# Redesigning a nanobody against an AIG2-like protein

The starting design is a 119-residue nanobody modelled against a gamma-glutamylcyclotransferase AIG2-like domain-containing protein from Gammaproteobacteria.

Target: MNKPEYLYHGTRKKLELLNPTQGVGYGVADNERGVYAVSDRELAIPFAISYRPLGDGAIFSVETSKRPPQIVLKDTDVDWNQVGYVYKVSSETFEQIDSEQWLSRVPVKPLEAEEIKPESYRGWIVYKSEI

Starting binder: QLQLVESGGGLVQAGGSLRLSCTASGRSRRMGWFRQGPGKEREFVALIRIFNDKTYYADSVKGRFTISRDNAKNTLYLQMNSLKSEDTAVYYCAAQRSLSMGGFDMDYWGKGTRVTVSS

Here is the predicted structure of the unmutated complex.
């Protein structure tokens, strides 16, 4: 597969440098430690969307079989007052880890930053409370 | 939605072996095994990335446990050798199907299969 020249990293944090972070929820942090990015900008946007802390049974998930992606919520909601960011990065230090995701094991300086306002993405949200 | 069904748990003497299986109703990005021992928090055991079959293990099981899968059967395996009493736990199959930017845990969990290692 061709390596794209640029990748995108979505986050809720305003950052000057993207540092490797540990994976959440299991003890393989060194093997999962990195800066995660995707080749499709639209797939990065959901990760820039803040949501209320997840309780028991709550869901925040990203459905990637459609474009634009769907943000599926159950027993939670978007934090509409919080902006997020999508950072454009060089792919130089990244290796592919699945069909959409890339990982850099070293820090990455963003080339560009895009502020993400949740209001602009209301149409991507699907509430799944009626099951 | 992805369903995960574990099997293969049971009672085994220390030093023995067991093979756990987990049948998945669909495909995922990562699959793994976690366990919860008596009075302990759930802990990571082993993980496999479906894209390239790269495997990862907790230090406590390296050299004794082997994760593998059969893509045609959508089945994940955990071969457990040289079992110790501290391996006694409920073992859970888990899968990540949704996209993650390093901020999310496994999406789907099985109900677990109990492994008891007696001395």
């Amino acid at each position: 597969m061709n390596k794209p020249e640029y990748l995108y990293h979505g986050t809720r944090k305003k950052l000057e440098l993207l540092n490797p972070t540990q994976g959440v929820g299991y003890g393989v942090a060194d093997n999962e430690r990195g800066v995660y990015a995707v080749s499709d900008r639209e797939l990065a946007i959901p990760f820039a969307i803040s949501y209320r802390p997840l309780g028991d049974g709550a869901i925040f998930s990203v459905e990637t079989s459609k474009r634009p992606p769907q943000i599926v919520l159950k027993d939670t909601d978007v934090d509409w007052n919080q902006v997020g960011y999508v950072y454009k990065v060089s792919s130089e230090t990244f290796e592919q880890i699945d069909s959409e995701q890339w990982l850099s094991r070293v820090p990455v300086k963003p080339l560009e930053a895009e502020e993400i306002k949740p209001e602009s993405y209301r149409g991507w949200i699907v509430y799944k409370s009626e099951i | 939605q992805l369903q995960l069904v574990e099997s293969g748990g049971g009672l085994v003497q220390a030093g023995g072996s067991l093979r756990l299986s987990c049948t998945a109703s669909g495909r995922s990005r990562r699959m793994g095994w976690f366990r919860q021992g008596p009075g302990k928090e759930r802990e990571f055991v082993a993980l496999i990335r479906i894209f390239n079959d790269k495997t990862y293990y907790a230090d406590s099981v390296k050299g004794r446990f082997t994760i593998s899968r059969d893509n045609a059967k959508n089945t994940l395996y955990l071969q457990m050798n040289s079992l110790k009493s501290e391996d006694t736990a409920v073992y859970y199959c888990a899968a990540q199907r949704s996209l993650s930017m390093g901020g999310f845990d496994m999406d789907y969990w099985g109900k677990g299969t109990r492994v008891t290692v007696s001395s």

Every structure and binding verdict here comes from computation, not experiment. Numbering is sequential along each chain, with no antibody scheme.

The binder's R29 in CDR1 pairs with target D98 and E100, while its R30 and CDR2's R49 pair with target E32. Framework residues F34 and F44 meet target Y26, and CDR3's L99, M101 and F104 gather around target F47. Each mutant is compared with its parent sequence, the best design so far.

## G102F and D105L

In CDR3, G102 grazes target Q22–V24 and Y36, and D105 grazes target V24 and Y26. Should this pair be prioritized?

Prediction: Yes, binding rises, and the mutant becomes the parent sequence.

F102 rests against target T11 and F47, while L105 only brushes target V24. Added nonpolar contact or the removed charge could explain the gain.

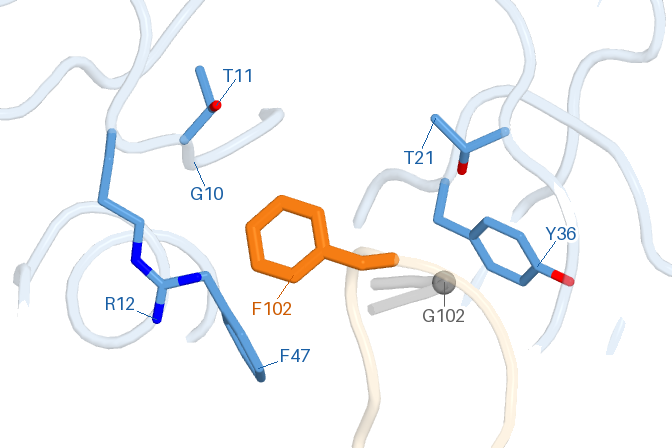
G102F near target T11 and F47, with the old side chain gray, the new orange and target residues blue. The close-ups each come from a single predicted structure, whose polar contacts are dashed; the text follows the consensus of the predictions, so the two can differ.

## M101R

Binder M101 sits among target H9, Y36, V38, A44 and F47. Is arginine beneficial, detrimental or neutral?

Prediction: Detrimental.

The binder shifts, and R101 hydrogen-bonds to the target backbone but approaches positively charged target R12. This largely nonpolar site probably suits methionine better.

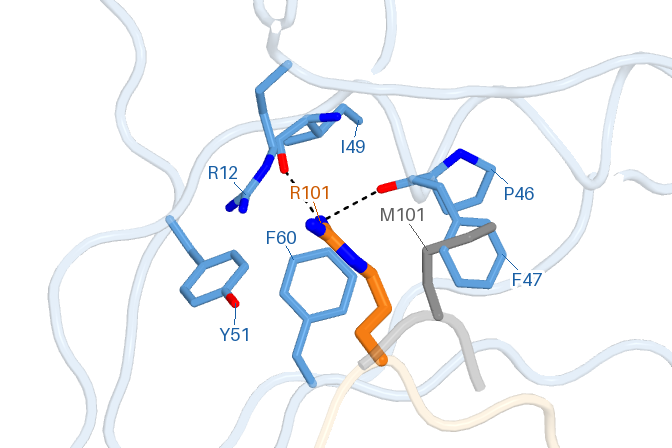
M101R near target R12, F47 and F60, with the old binder overlaid on the new pose.

## L47W

L47, at the start of CDR2, touches target E32. Does tryptophan help or hurt?

Prediction: It helps, and is carried forward.

W47 keeps that contact and reaches target A29, so the larger ring plausibly covers more of this loop.

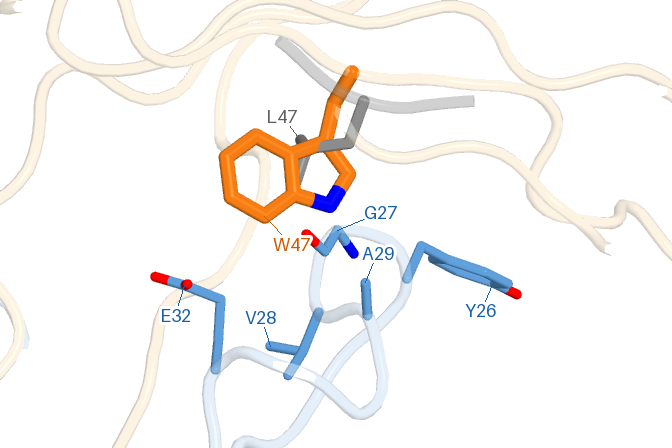
L47W beside target A29 and E32.

## R30F and R49F

Binder R30 now only skims the target, while R49 forms salt bridges with target E32 and E95. Are two phenylalanines harmful or helpful?

Prediction: Very harmful.

No reliable placement emerges. Losing charge pairing with an acidic surface is a likely cause, though neither substitution is isolated.

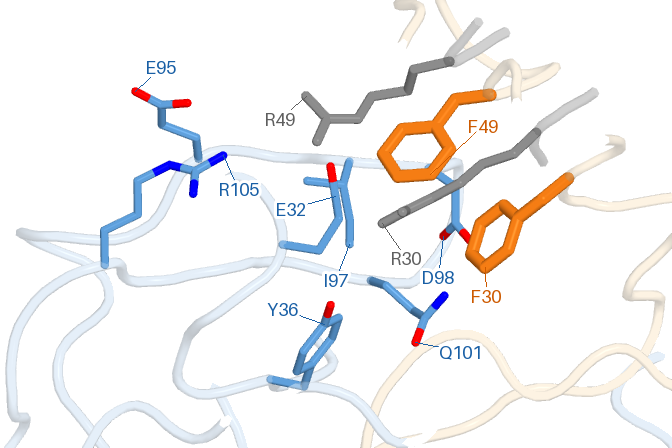
R30F and R49F with target E32, E95 and I97.

## M101L

Binder M101 nestles against target H9, G10, Y36, V38, A44 and F47. Would leucine strengthen the grip?

Prediction: No, it weakens it greatly.

The binder moves, leaving L101 against target F47 and F60. With arginine also disfavored, the site seems to want a chain that is both nonpolar and unbranched.

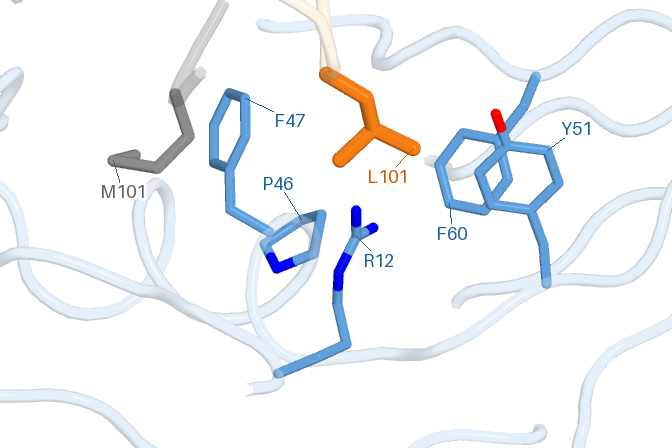
M101L near target F47 and F60, with the old binder overlaid on the new pose.

## R30L and F51D

Binder R30 lightly contacts target E32, Y36 and I97, and CDR2's F51 lies along target Q96–D98. Is this mutant worth prioritizing?

Prediction: No, binding falls sharply.

Its position is uncertain. Aspartate removes an aromatic surface and may repel target D98, but R30L could also contribute.

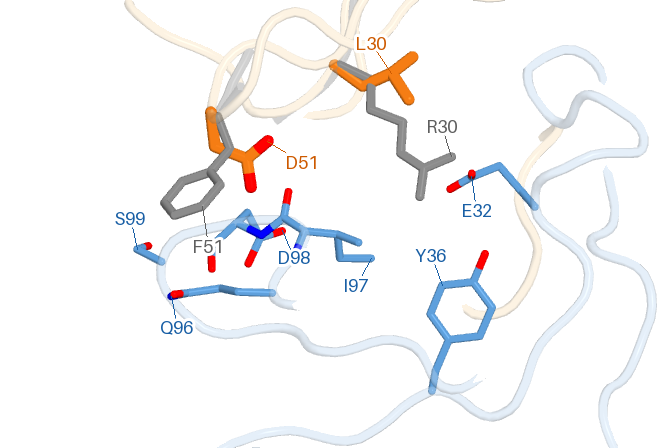
R30L and F51D overlaid on the earlier pose, with target E32 and Q96–S99.

## W47D and L105Y

Binder W47 covers target A29 and E32, and binder L105 touches target V24. Which label fits: beneficial, detrimental or neutral?

Prediction: Strongly detrimental.

The mutant cannot be placed with confidence. An acid beside target E32 may be unfavorable, as may tyrosine's bulk.

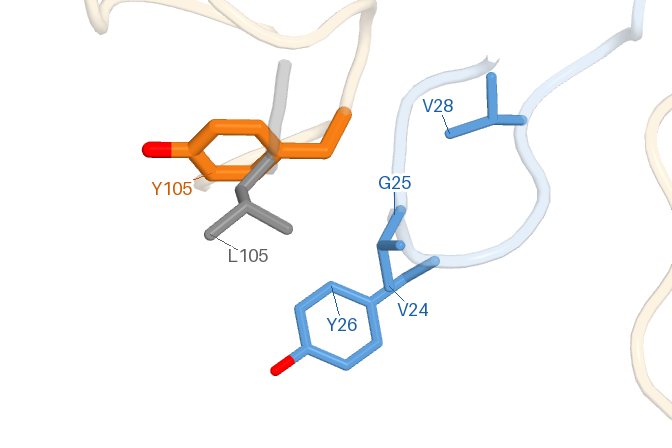
L105Y near target V24 and Y26.

## F102G and F104L

Binder F102 contacts target H9, T11 and F47, while binder F104 now just grazes target V24 and E32. Does shrinking both help or hurt?

Prediction: It helps, and both enter the parent sequence.

The binder shifts, with L104 meeting target Y26 and L99 regaining target L43, while G102 makes little contact. The smaller residues may let CDR3 settle better.

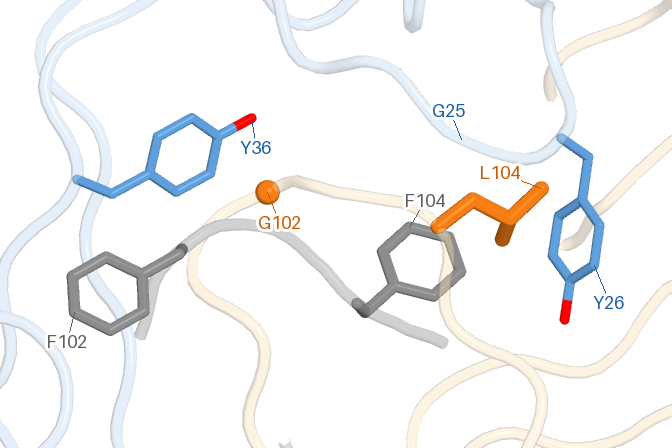
F102G and F104L near target G25, Y26 and Y36, with the old binder overlaid on the new pose.

## K54N and S98T

CDR2's K54 lies near the like charge of target R105, and CDR3's S98 brushes target S61 and V62. Is this pair harmful or helpful?

Prediction: Helpful, and both are kept.

N54 hydrogen-bonds to target N31 and E32. T98 leans on target S61 and bonds to the backbone of target V62. Binder W47 also gains a hydrogen bond to target D30. Reduced repulsion and new polar contacts may both contribute.

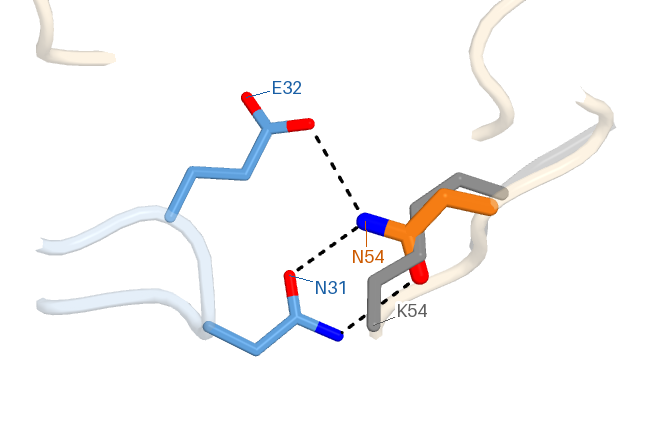
K54N beside target N31 and E32.

## R29E and L105I

Binder R29 bonds to target T64 and pairs with target D98 and E100, while binder L105 skims target Y26 and F60. Would these substitutions tighten the grip?

Prediction: No, it becomes much weaker.

E29 hydrogen-bonds to target S99 but faces negatively charged target D98. I105 stays peripheral, making charge reversal the likelier cause.

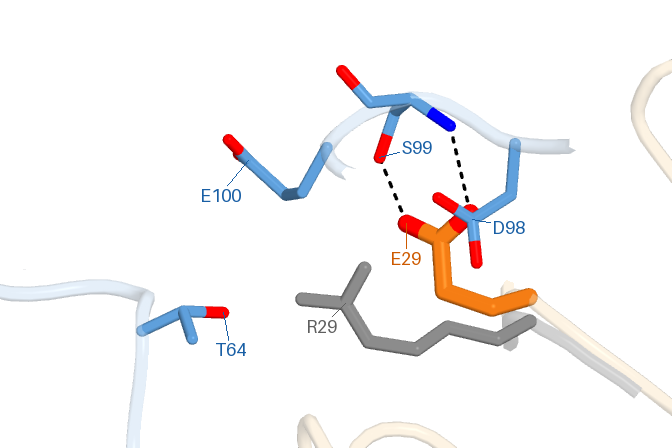
R29E with target T64 and D98–E100.

## R29S and R30L

Binder R29 pairs with target D98 and E100, and binder R30 now with target D30 and E32. Should replacing both be a priority?

Prediction: No, binding drops steeply.

No dependable arrangement appears, plausibly because neither replacement can form salt bridges.

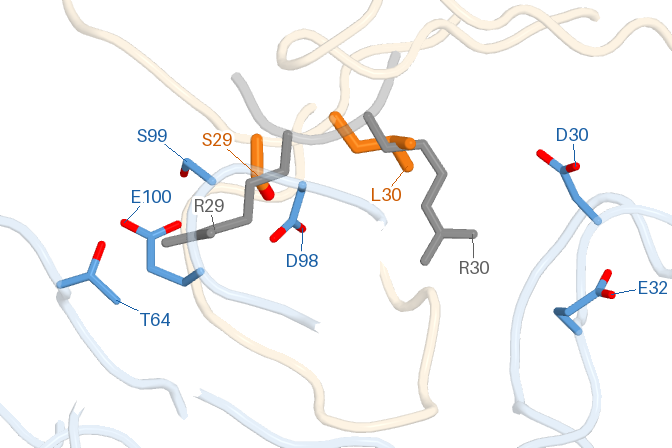
R29S and R30L with target D30, E32, D98 and E100.

## R30S and N52D

Binder R30 bridges target D30 and E32, and CDR2's N52 grazes target Q96 and I97. Is this mutant beneficial, detrimental or neutral?

Prediction: Highly detrimental.

Neither new residue holds a consistent contact, and binder W47 loses target D30. Removing a positive charge while adding a negative one probably suits this acidic surface poorly.

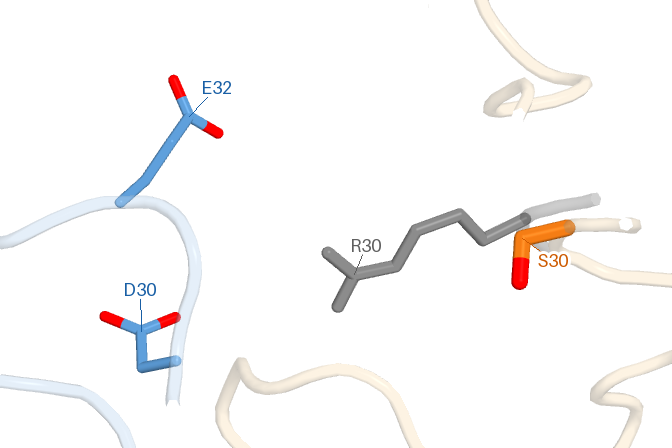
R30S beside target D30 and E32.

## R29K and Y56S

Binder R29 engages target T64, D98 and E100, while binder Y56 lines the target's V28–N31 loop. Do lysine and serine help or hurt?

Prediction: They hurt badly.

K29 retains only the salt bridge to target E100, and S56 bonds to the backbone of target G27. Losing arginine's multiple hydrogen-bond donors, tyrosine's broad ring or both may be responsible.

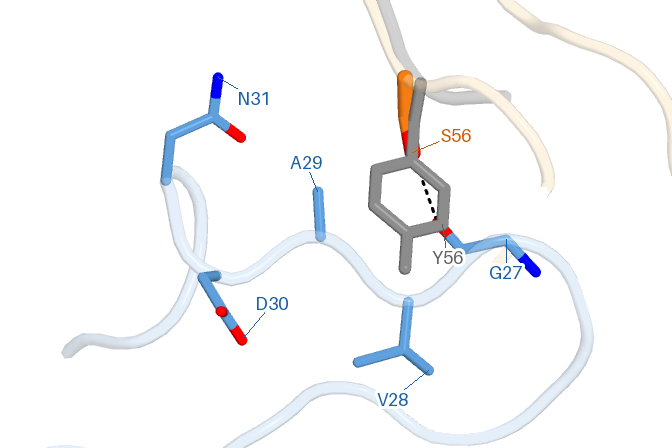
Y56S along target G27–N31.

## L99Q

Binder L99 fits against target L43, F47, T64 and Q101. Is glutamine harmful or helpful to the complex?

Prediction: Very harmful.

In a shifted pose, Q99 keeps target F47 and hydrogen-bonds to target V62 and Q101. Those bonds apparently cannot replace leucine's nonpolar fit.

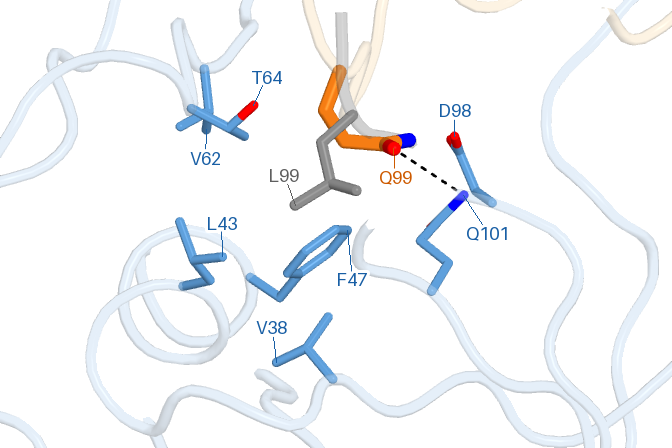
L99Q among target L43, F47, V62 and Q101.

## W47H and N54Y

Binder W47 hydrogen-bonds to target D30, and binder N54 to target N31 and E32. Would histidine and tyrosine strengthen binding?

Prediction: No, they weaken it substantially.

H47 makes no lasting contact, and Y54 only brushes target E32. Both changes probably loosen the hold on this loop.

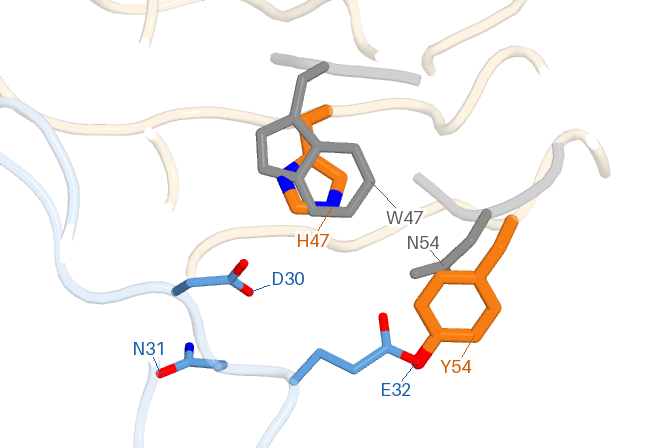
W47H and N54Y beside target D30–E32.

## W47L and N54K

These substitutions restore the starting residues at two binder positions that hold target D30–E32. Should they be prioritized?

Prediction: No, binding falls a long way.

L47 touches target Y26 instead, and K54 again approaches target R105. Lost hydrogen bonds and renewed repulsion are likely reasons.

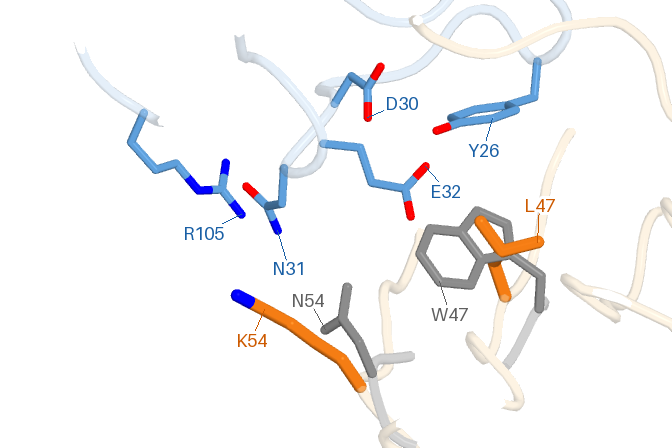
W47L and N54K with target Y26, D30–E32 and R105.

## W47L and F51L

Binder W47 lies against target D30 and E32, and binder F51 spans target Q96–S99. Are two leucines beneficial, detrimental or neutral?

Prediction: Severely detrimental.

The binder shifts, L47 merely skims target V28 and E32, and L51 misses target S99. Leucine was already less favored at position 47, so F51L's share is unclear.

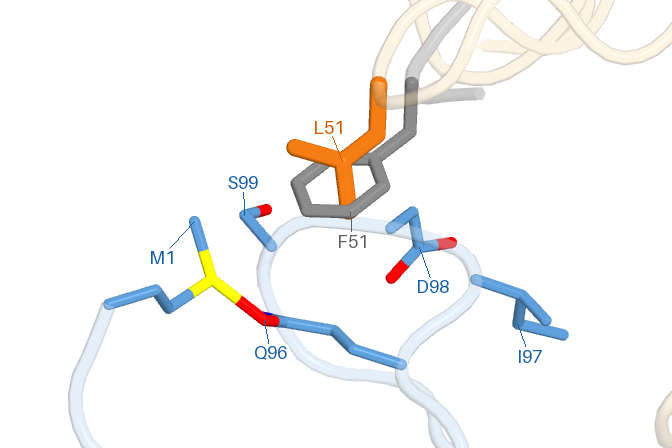
F51L beside target Q96–S99.

## R49H

Binder R49 touches target I97 and forms salt bridges with target E32 and D98. Does histidine help or hurt?

Prediction: It hurts greatly.

The complex has no trustworthy pose. Histidine, shorter and mostly neutral, probably cannot bridge both acids.

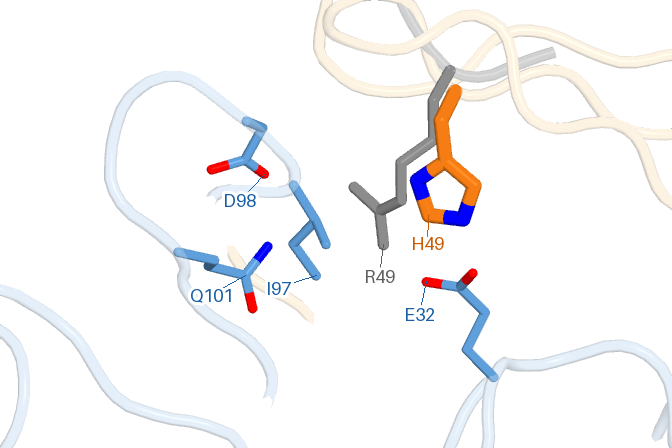
R49H with target E32, I97 and D98.

## What this target wants

The best design is the K54N and S98T mutant, which also carries L47W, F104L and D105L. Its modelled interface is confident, and its predicted binding is far better than the start's.

Final binder: QLQLVESGGGLVQAGGSLRLSCTASGRSRRMGWFRQGPGKEREFVAWIRIFNDNTYYADSVKGRFTISRDNAKNTLYLQMNSLKSEDTAVYYCAAQRTLSMGGLLMDYWGKGTRVTVSS

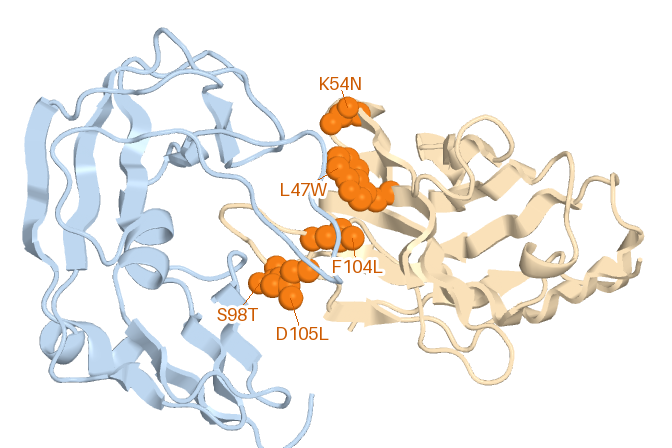
The final complex, with the target pale blue, the binder pale orange and side chains that differ from the start as orange spheres.

The predictions favor arginines at binder positions 29, 30 and 49, facing the target's acidic D30, E32, D98 and E100, though only position 49 is tested alone. Along the target's V28–E32 loop, they favor a large aromatic at binder position 47 and, on evidence from paired substitutions, a neutral hydrogen-bonding residue at 54 and tyrosine at 56. Binder F51 supplies a ring against target Q96–S99.

In CDR3, the predictions favor leucine at 99 and flexible methionine at 101 around target F47, supported by binder T98 and L104. They argue against placing acids near the target's acidic loops, returning lysine to 54, shrinking W47, making 99 polar, or putting a charged or branched chain at 101.